Client: The target is a bacterial antitoxin SocA-like Panacea domain-containing protein: MLTSLDVAEYFISMQTDDAGDAISNLKLQKLLYYAQGYSLALRDGPLFNDDFQAWEHGPVIPAIYRRFSKYRSGAIPKPENFSLKKYSAEEREFLDDIYYTYGQFSAWALREMSHQTTPWKEAARNEIISRESMKQFFKTQVDNDQTQTIPNHC

The starting nanobody is: DVQLQESGGGSVQAGGSLTLSCTASGLVYRILLMGWYRQAPGKERELIATIVGGTITYYKDSVQGRFIITRDNTGDNTKSTVTLQMNRLKPEDTAVYYCNTIELRGGQSTWGQGTRVTVSS

Co-folded model of the target and the binder:
Amino acid sequence: MLTSLDVAEYFISMQTDDAGDAISNLKLQKLLYYAQGYSLALRDGPLFNDDFQAWEHGPVIPAIYRRFSKYRSGAIPKPENFSLKKYSAEEREFLDDIYYTYGQFSAWALREMSHQTTPWKEAARNEIISRESMKQFFKTQVDNDQTQTIPNHC
Amino acid sequence: DVQLQESGGGSVQAGGSLTLSCTASGLVYRILLMGWYRQAPGKERELIATIVGGTITYYKDSVQGRFIITRDNTGDNTKSTVTLQMNRLKPEDTAVYYCNTIELRGGQSTWGQGTRVTVSS
Repeated sequence: MLTSLDVAEYFISMQTDDAGDAISNLKLQKLLYYAQGYSLALRDGPLFNDDFQAWEHGPVIPAIYRRFSKYRSGAIPKPENFSLKKYSAEEREFLDDIYYTYGQFSAWALREMSHQTTPWKEAARNEIISRESMKQFFKTQVDNDQTQTIPNHC
Repeated sequence: DVQLQESGGGSVQAGGSLTLSCTASGLVYRILLMGWYRQAPGKERELIATIVGGTITYYKDSVQGRFIITRDNTGDNTKSTVTLQMNRLKPEDTAVYYCNTIELRGGQSTWGQGTRVTVSS
């Protein structure tokens, strides 16, 4: 299982030198939120074990926030020794899809979008956002397939 | 592959309203990102409104409160229709409007041909 830092470094590694592609701490937290939410909905399990808290500016993993707080609102530098070896092909495809979908938005836009999600809205401020509420919400956000739980005979 | 069809453009007086439509066909069961861009003459194409997954929206500040993006989920799963209700139109809203969609796994981005909106004073 990946750590939240593994996923964070993956997204940070994808940013380009273009100013519009910069990943700040705020933007990173939102990308992590969407990655975990869609993992719970589409992959039938969490991508990492950390929980999100419902902060004023949206969902945050506190340990990751503190890890990158020294960059304030600026772009987080790419990891020096980044390697794709720890990521399976399926994991890379999934993370790329999240990045291509959400990476085009500014940190502020992603914040505003996260405020529309039920898990953030219904959690008390600064309290843990439950994985069950994330799973239930993000299942409604995919086109689907709400009947795909019954095994076929073999 | 995904096919996009825009419609609903036209000419209107300032203060008027128009509704743009975008129908996407050939969709796969994934996260749907559908959005509206516009391009005024001599300017770069800009994202003005997006709907992700059917309920989450983004609006550029210049259209916030005047434009409303919605997704019609009553069709079959091979088509999706997204509308842009444009109210209190200004001459500055004059542009060609384009819709776009990206599937999570496919990463496919296919531009429609655009629909022209002209707002006269």

Consultant: All structures and binding outcomes here are computed predictions, untested by experiment.

Client: Binder L33 rests against target T101 and F105. Would L to K at position 33 hurt the binder's grip?

Consultant: Yes, predicted binding weakens greatly. No reliable pose emerges, probably because burying a charge beside F105 is costly.

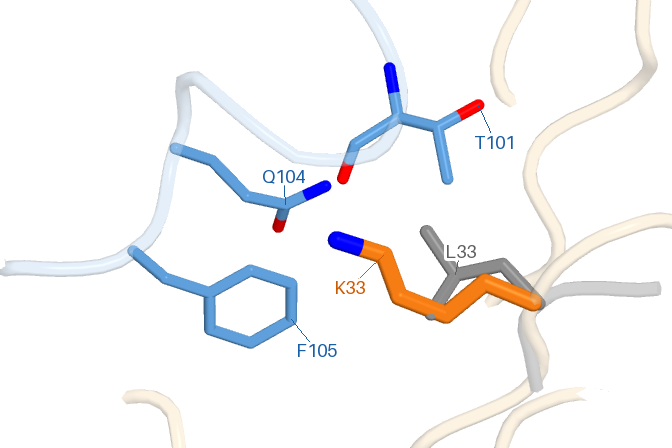
L to K at position 33 overlaid on the earlier pose, with the old side chain gray, the new orange, and target T101, Q104 and F105 blue. The close-ups each come from a single predicted structure, whose polar contacts are dashed; the text follows the consensus of the predictions, so the two can differ.

Client: Binder L32 has no steady contact. Is L to R at position 32 better, worse or the same?

Consultant: Worse, by prediction. Arginine only grazes target D143, perhaps too little to repay placing a charge near hydrophobic residues.

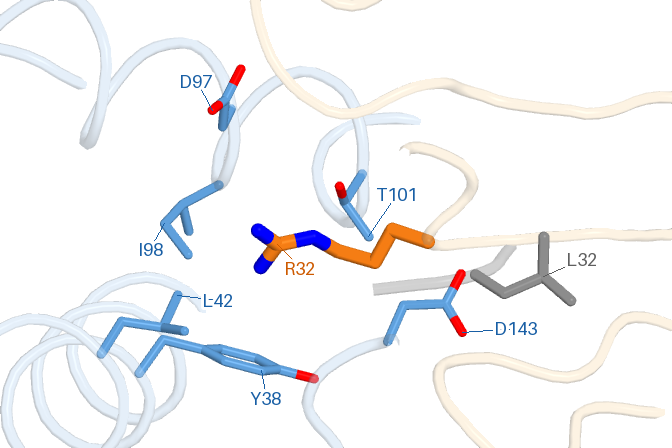
L to R at position 32, with target Y38, T101 and D143.

Client: Binder I56 packs against target M113, Q116 and F137. Does I to S at position 56, plus L to R at 32, bind more tightly or loosely?

Consultant: Far more loosely, in the model. The pose shifts and R32 forms a salt bridge with target D143, but serine merely brushes Q116. Lost hydrophobic packing likely adds to the arginine's cost.

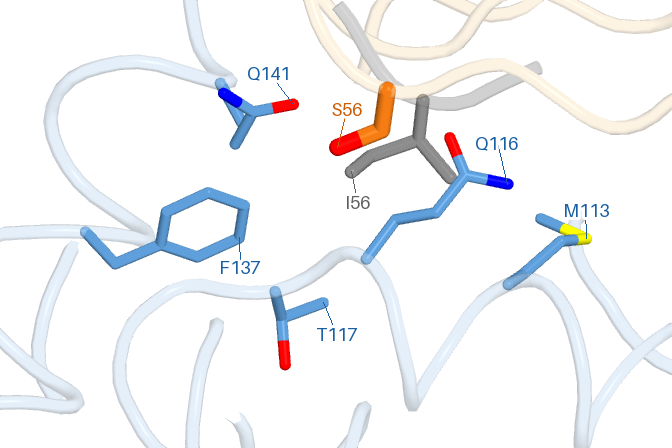
I to S at position 56, with target M113, Q116 and F137.

Client: Binder I31 contacts target Y38 and L42, while G53 skims target T140 and Q141. How would binding shift with I to L at position 31 and G to D at 53?

Consultant: It is predicted to weaken sharply. Aspartate meets target Q141 and hydrogen bonds form elsewhere, but leucine loses contact. Either mutation could be responsible.

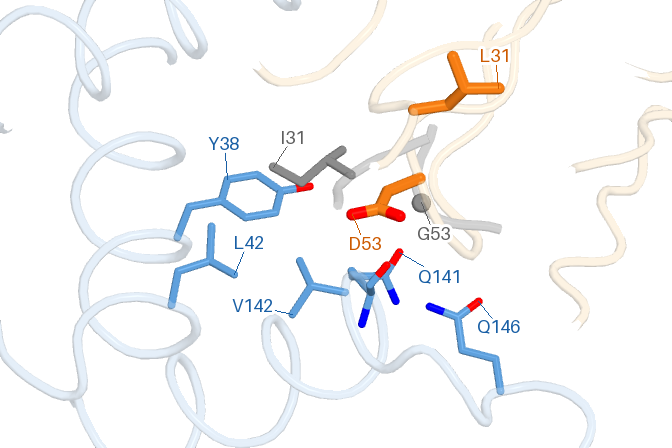
G to D at position 53 and I to L at 31, with target Y38, L42 and Q141.

Client: Binder Y29 lacks a steady partner. Is Y to L at position 29, with I to S at 56, an upgrade?

Consultant: No, a predicted downgrade. Leucine grazes target V142 and N144, and serine retains only M113 of isoleucine's partners, again suggesting that position 56 needs bulk.

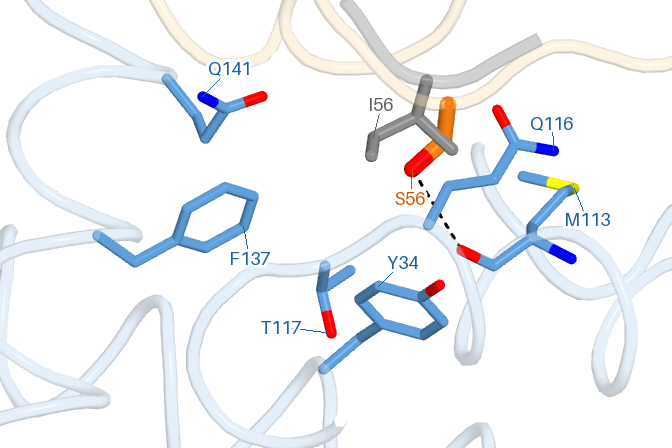
I to S at position 56, with target M113, Q116 and F137.

Client: Binder L104 lies against target D97 and I98, while Y29 and Q108 of the binder lack steady contacts. Would Y to S at position 29, L to W at 104 and Q to R at 108 hurt?

Consultant: No, predicted binding improves, and this mutant becomes the working design. In a shifted pose, tryptophan spans target Y38, L42, D97, I98 and V142, while serine brushes D145 and arginine Y100. The broad ring plausibly covers this largely hydrophobic patch better, though its effect is not isolated.

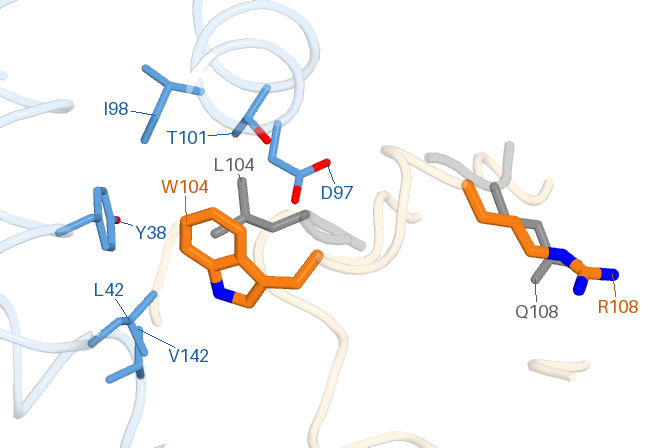
L to W at position 104 and Q to R at 108, with target Y38, L42, D97 and I98.

Client: Binder L33 now contacts only target F105, and binder G54 nothing steadily. How do L to Y at position 33 and G to L at 54 compare with the working design?

Consultant: About the same in prediction, so neither is kept. Tyrosine reaches target T101, Q104 and F105, and leucine makes a backbone hydrogen bond to Q141. Position 33 apparently has room for a ring.

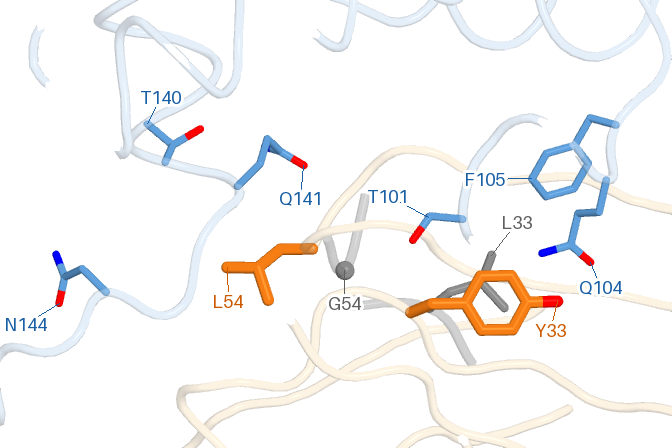
L to Y at position 33 and G to L at 54, with target T101, F105 and Q141.

Client: Binder L32 now meets target Y38 and T101, G53 skims target Q141, and W104 covers its patch. Do L to M at position 32, G to L at 53 and W to A at 104 tighten or loosen binding?

Consultant: Neither, by prediction, so the working design stands. The pose shifts, alanine just reaches target D97, and methionine keeps T101. The new leucine packs against target Y38 and Q141, possibly offsetting the missing ring.

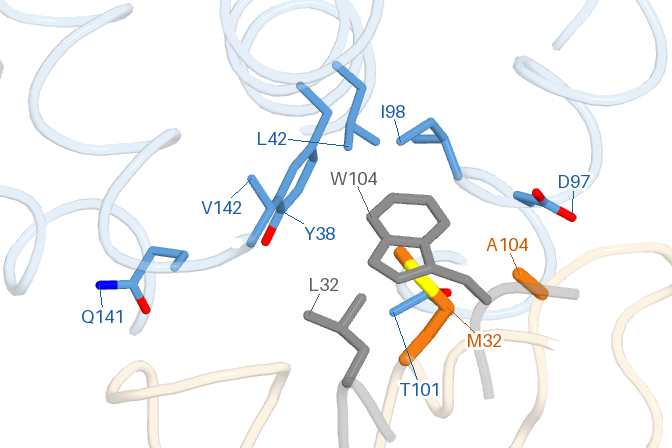
W to A at position 104 and L to M at 32, with target Y38, D97 and T101.

Client: What about L to D at position 33, G to P at 53 and I to V at 56, where the old residues touch target F105, Q141 and the M113 patch, respectively?

Consultant: Predicted binding falls steeply. The binder docks differently, with aspartate pairing with target R72 and valine's backbone contact going to R66. Charge at 33 may again be unwelcome, though proline could also distort its loop.

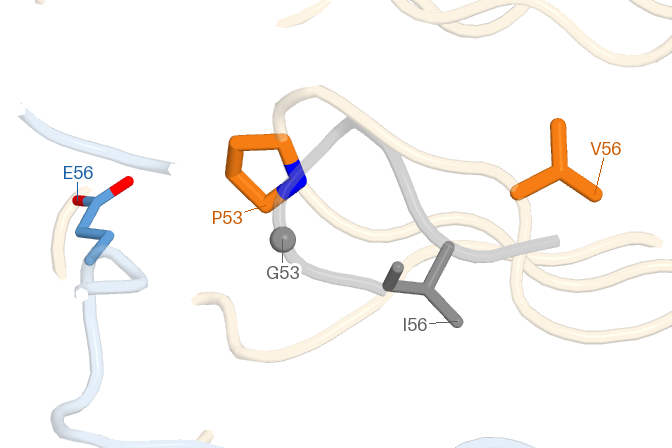
I to V at position 56 and G to P at 53, with the old binder overlaid on the new pose and target E56.

Client: Binder S29 and R108 only brush target D145 and Y100, whereas W104 packs broadly. Are S to Y at position 29, W to L at 104 and R to G at 108 an upgrade?

Consultant: No, a modelled downgrade. Leucine holds only target D97, and the other two touch nothing steadily. This fits a need for bulk at 104 unless something compensates.

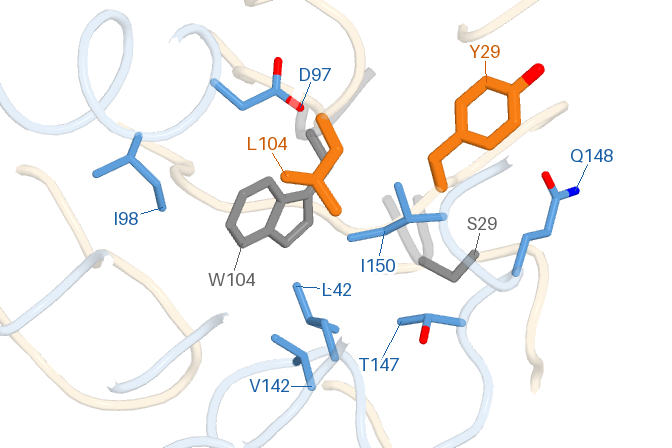
W to L at position 104 and S to Y at 29, with target L42, D97 and I98.

Client: Binder T57 hydrogen-bonds to target Q116, and Y58 lies on target F105, A109 and M113. Would T to L at position 57 and Y to F at 58 hurt?

Consultant: Yes, expected binding weakens. Leucine keeps only the backbone bond to target Q116, and phenylalanine loses M113. Either missing hydroxyl might matter.

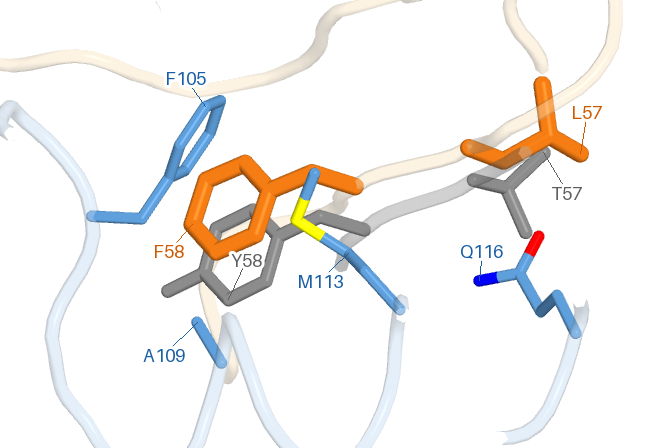
Y to F at position 58 and T to L at 57, with target F105, M113 and Q116.

Client: Binder T50 touches target F105, and T55 hydrogen-bonds to target Q141. Are T to I at position 50, T to D at 55 and Y to F at 58 better or worse?

Consultant: Much worse, as modelled. Isoleucine adds target M113, but the pose shifts, phenylalanine leaves F105, and hydrogen bonds to Q141 and Q104 disappear. Those losses likely outweigh the added packing.

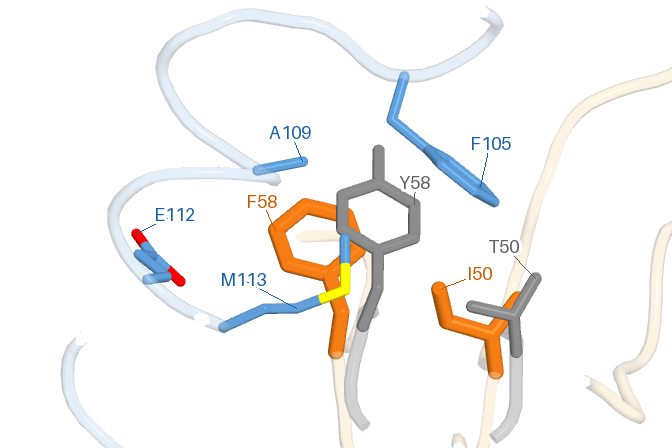
Y to F at position 58 and T to I at 50, with target F105, A109 and M113.

Client: Binder G107 makes a backbone hydrogen bond to target Y100. Does G to V at position 107, with T to H at 55 and Y to M at 58, tighten or loosen binding?

Consultant: It loosens in the prediction. Histidine trades target Q141 for F137, methionine loses A109, and valine loses Y100. The shifted pose also breaks framework contacts with target Q104 and F105, so the cause may be shared.

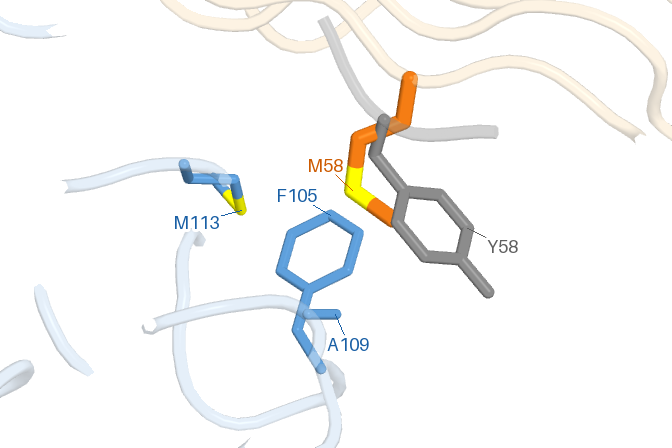
Y to M at position 58, with target F105, A109 and M113.

Client: Binder E103 has no steady contact, and T55 bonds to target Q141. How would binding shift with T to S at position 55 and E to L at 103?

Consultant: It is predicted to strengthen, and both mutations join the working design. Serine holds target Q141 through backbone and side-chain hydrogen bonds, leucine grazes D97, and binder W104 gains target F94. A smaller hydroxyl-bearing residue may fit better, or removing an acid near target D97 may ease repulsion.

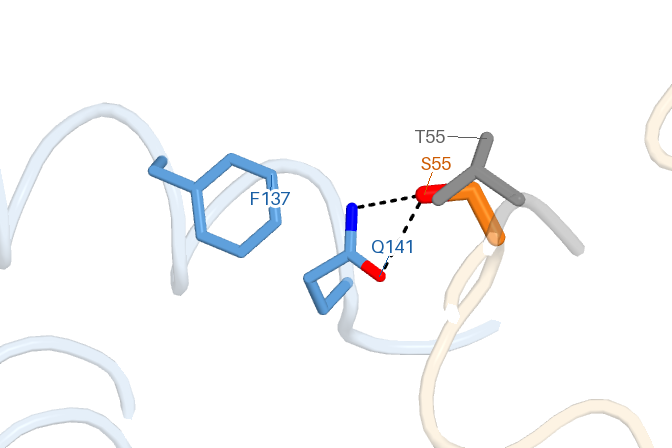
T to S at position 55, with target F137 and Q141.

Client: Binder V28 makes no lasting contact. Is V to I at position 28 an upgrade?

Consultant: No, a predicted sideways move, and it is not kept. Isoleucine finds no partner either.

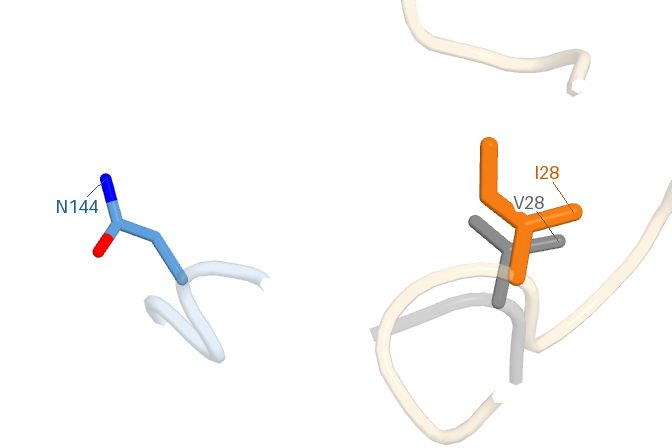
V to I at position 28, with target N144.

Client: Binder T50 now skims target F105, and T57 has a backbone bond to target Q116. Would T to E at position 50 and T to I at 57 hurt?

Consultant: Yes, severely, by prediction. No dependable pose remains to explain why, though charge beside target F105 is a plausible cause.

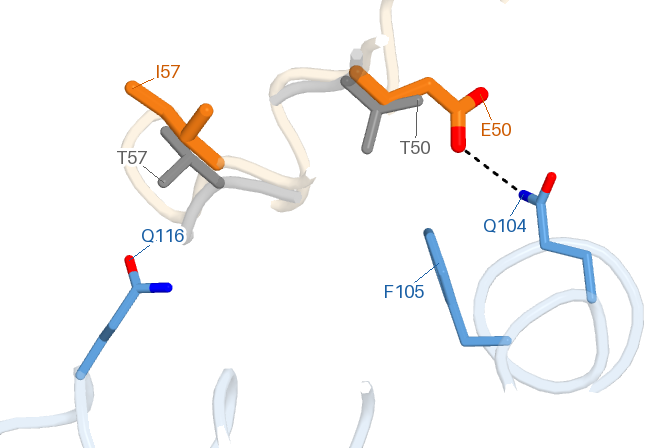
T to I at position 57 and T to E at 50, with target Q104, F105 and Q116.

Client: Binder G54 now has a backbone hydrogen bond to target Q141. Is G to K at position 54 better, worse or the same?

Consultant: Better in the model, so it enters the working design. Lysine keeps that bond, packs against target Q141 and forms a salt bridge with D143. Leucine here brought no net gain in an earlier double mutant, which suggests the charge helps.

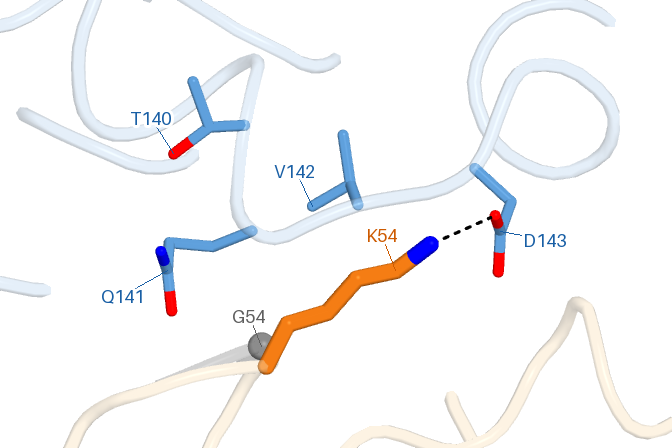
G to K at position 54, with target Q141 and D143.

Client: Binder V52 sits against target Y102 and F105. Does V to I at position 52 bind more tightly or loosely?

Consultant: Neither; predicted binding holds, and valine stays. Isoleucine also reaches target M113, so extra contact need not bring a gain.

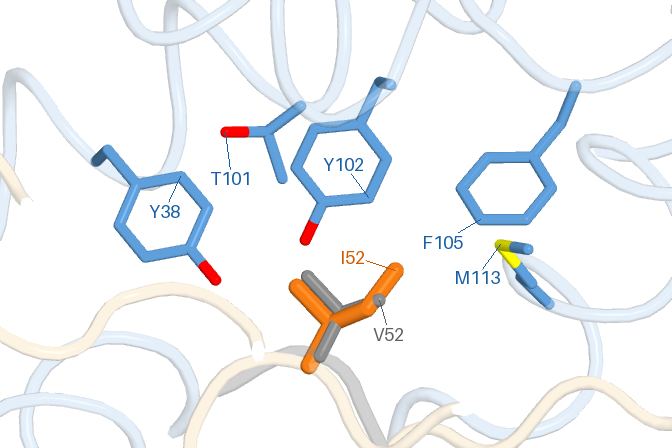
V to I at position 52, with target Y102, F105 and M113.

Client: Which design is best overall?

Consultant: The one carrying S29, K54, S55, L103, W104 and R108, whose confidently predicted interface ranks far above the start: DVQLQESGGGSVQAGGSLTLSCTASGLVSRILLMGWYRQAPGKERELIATIVGKSITYYKDSVQGRFIITRDNTGDNTKSTVTLQMNRLKPEDTAVYYCNTILWRGGRSTWGQGTRVTVSS

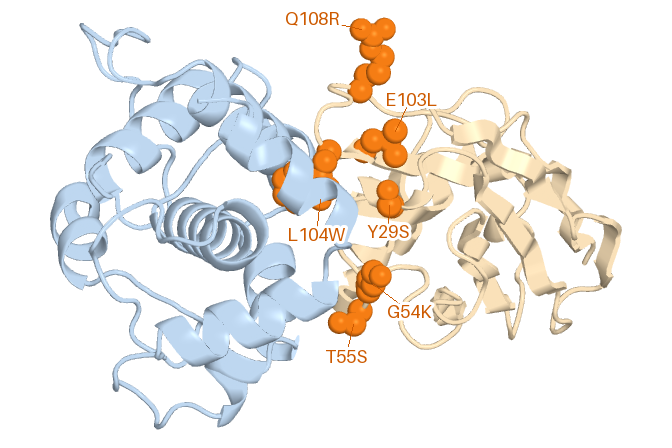
The final complex, with the target pale blue, the binder pale orange and side chains differing from the start as orange spheres.

Client: What does this target want from a binder?

Consultant: The predictions favor hydrophobic coverage of its helices: binder L33, L47, V52 and Y58 around target F105, I56 against target M113 and F137, and W104 across target Y38, L42, F94 and I98, although packing elsewhere may replace that ring.

Around this core, they favor matched polar partners: binder S55 with target Q141, and likewise T57 with Q116, Y37 with Q104, K54 with D143 and R105 with E93. They disfavor lysine at binder position 33 and arginine at 32. Combined mutants argue less directly against acids at 33, 50, 53 or 55, serine at 56, and replacing Y58. Charge seems best placed where it meets an opposite charge without disturbing hydrophobic packing.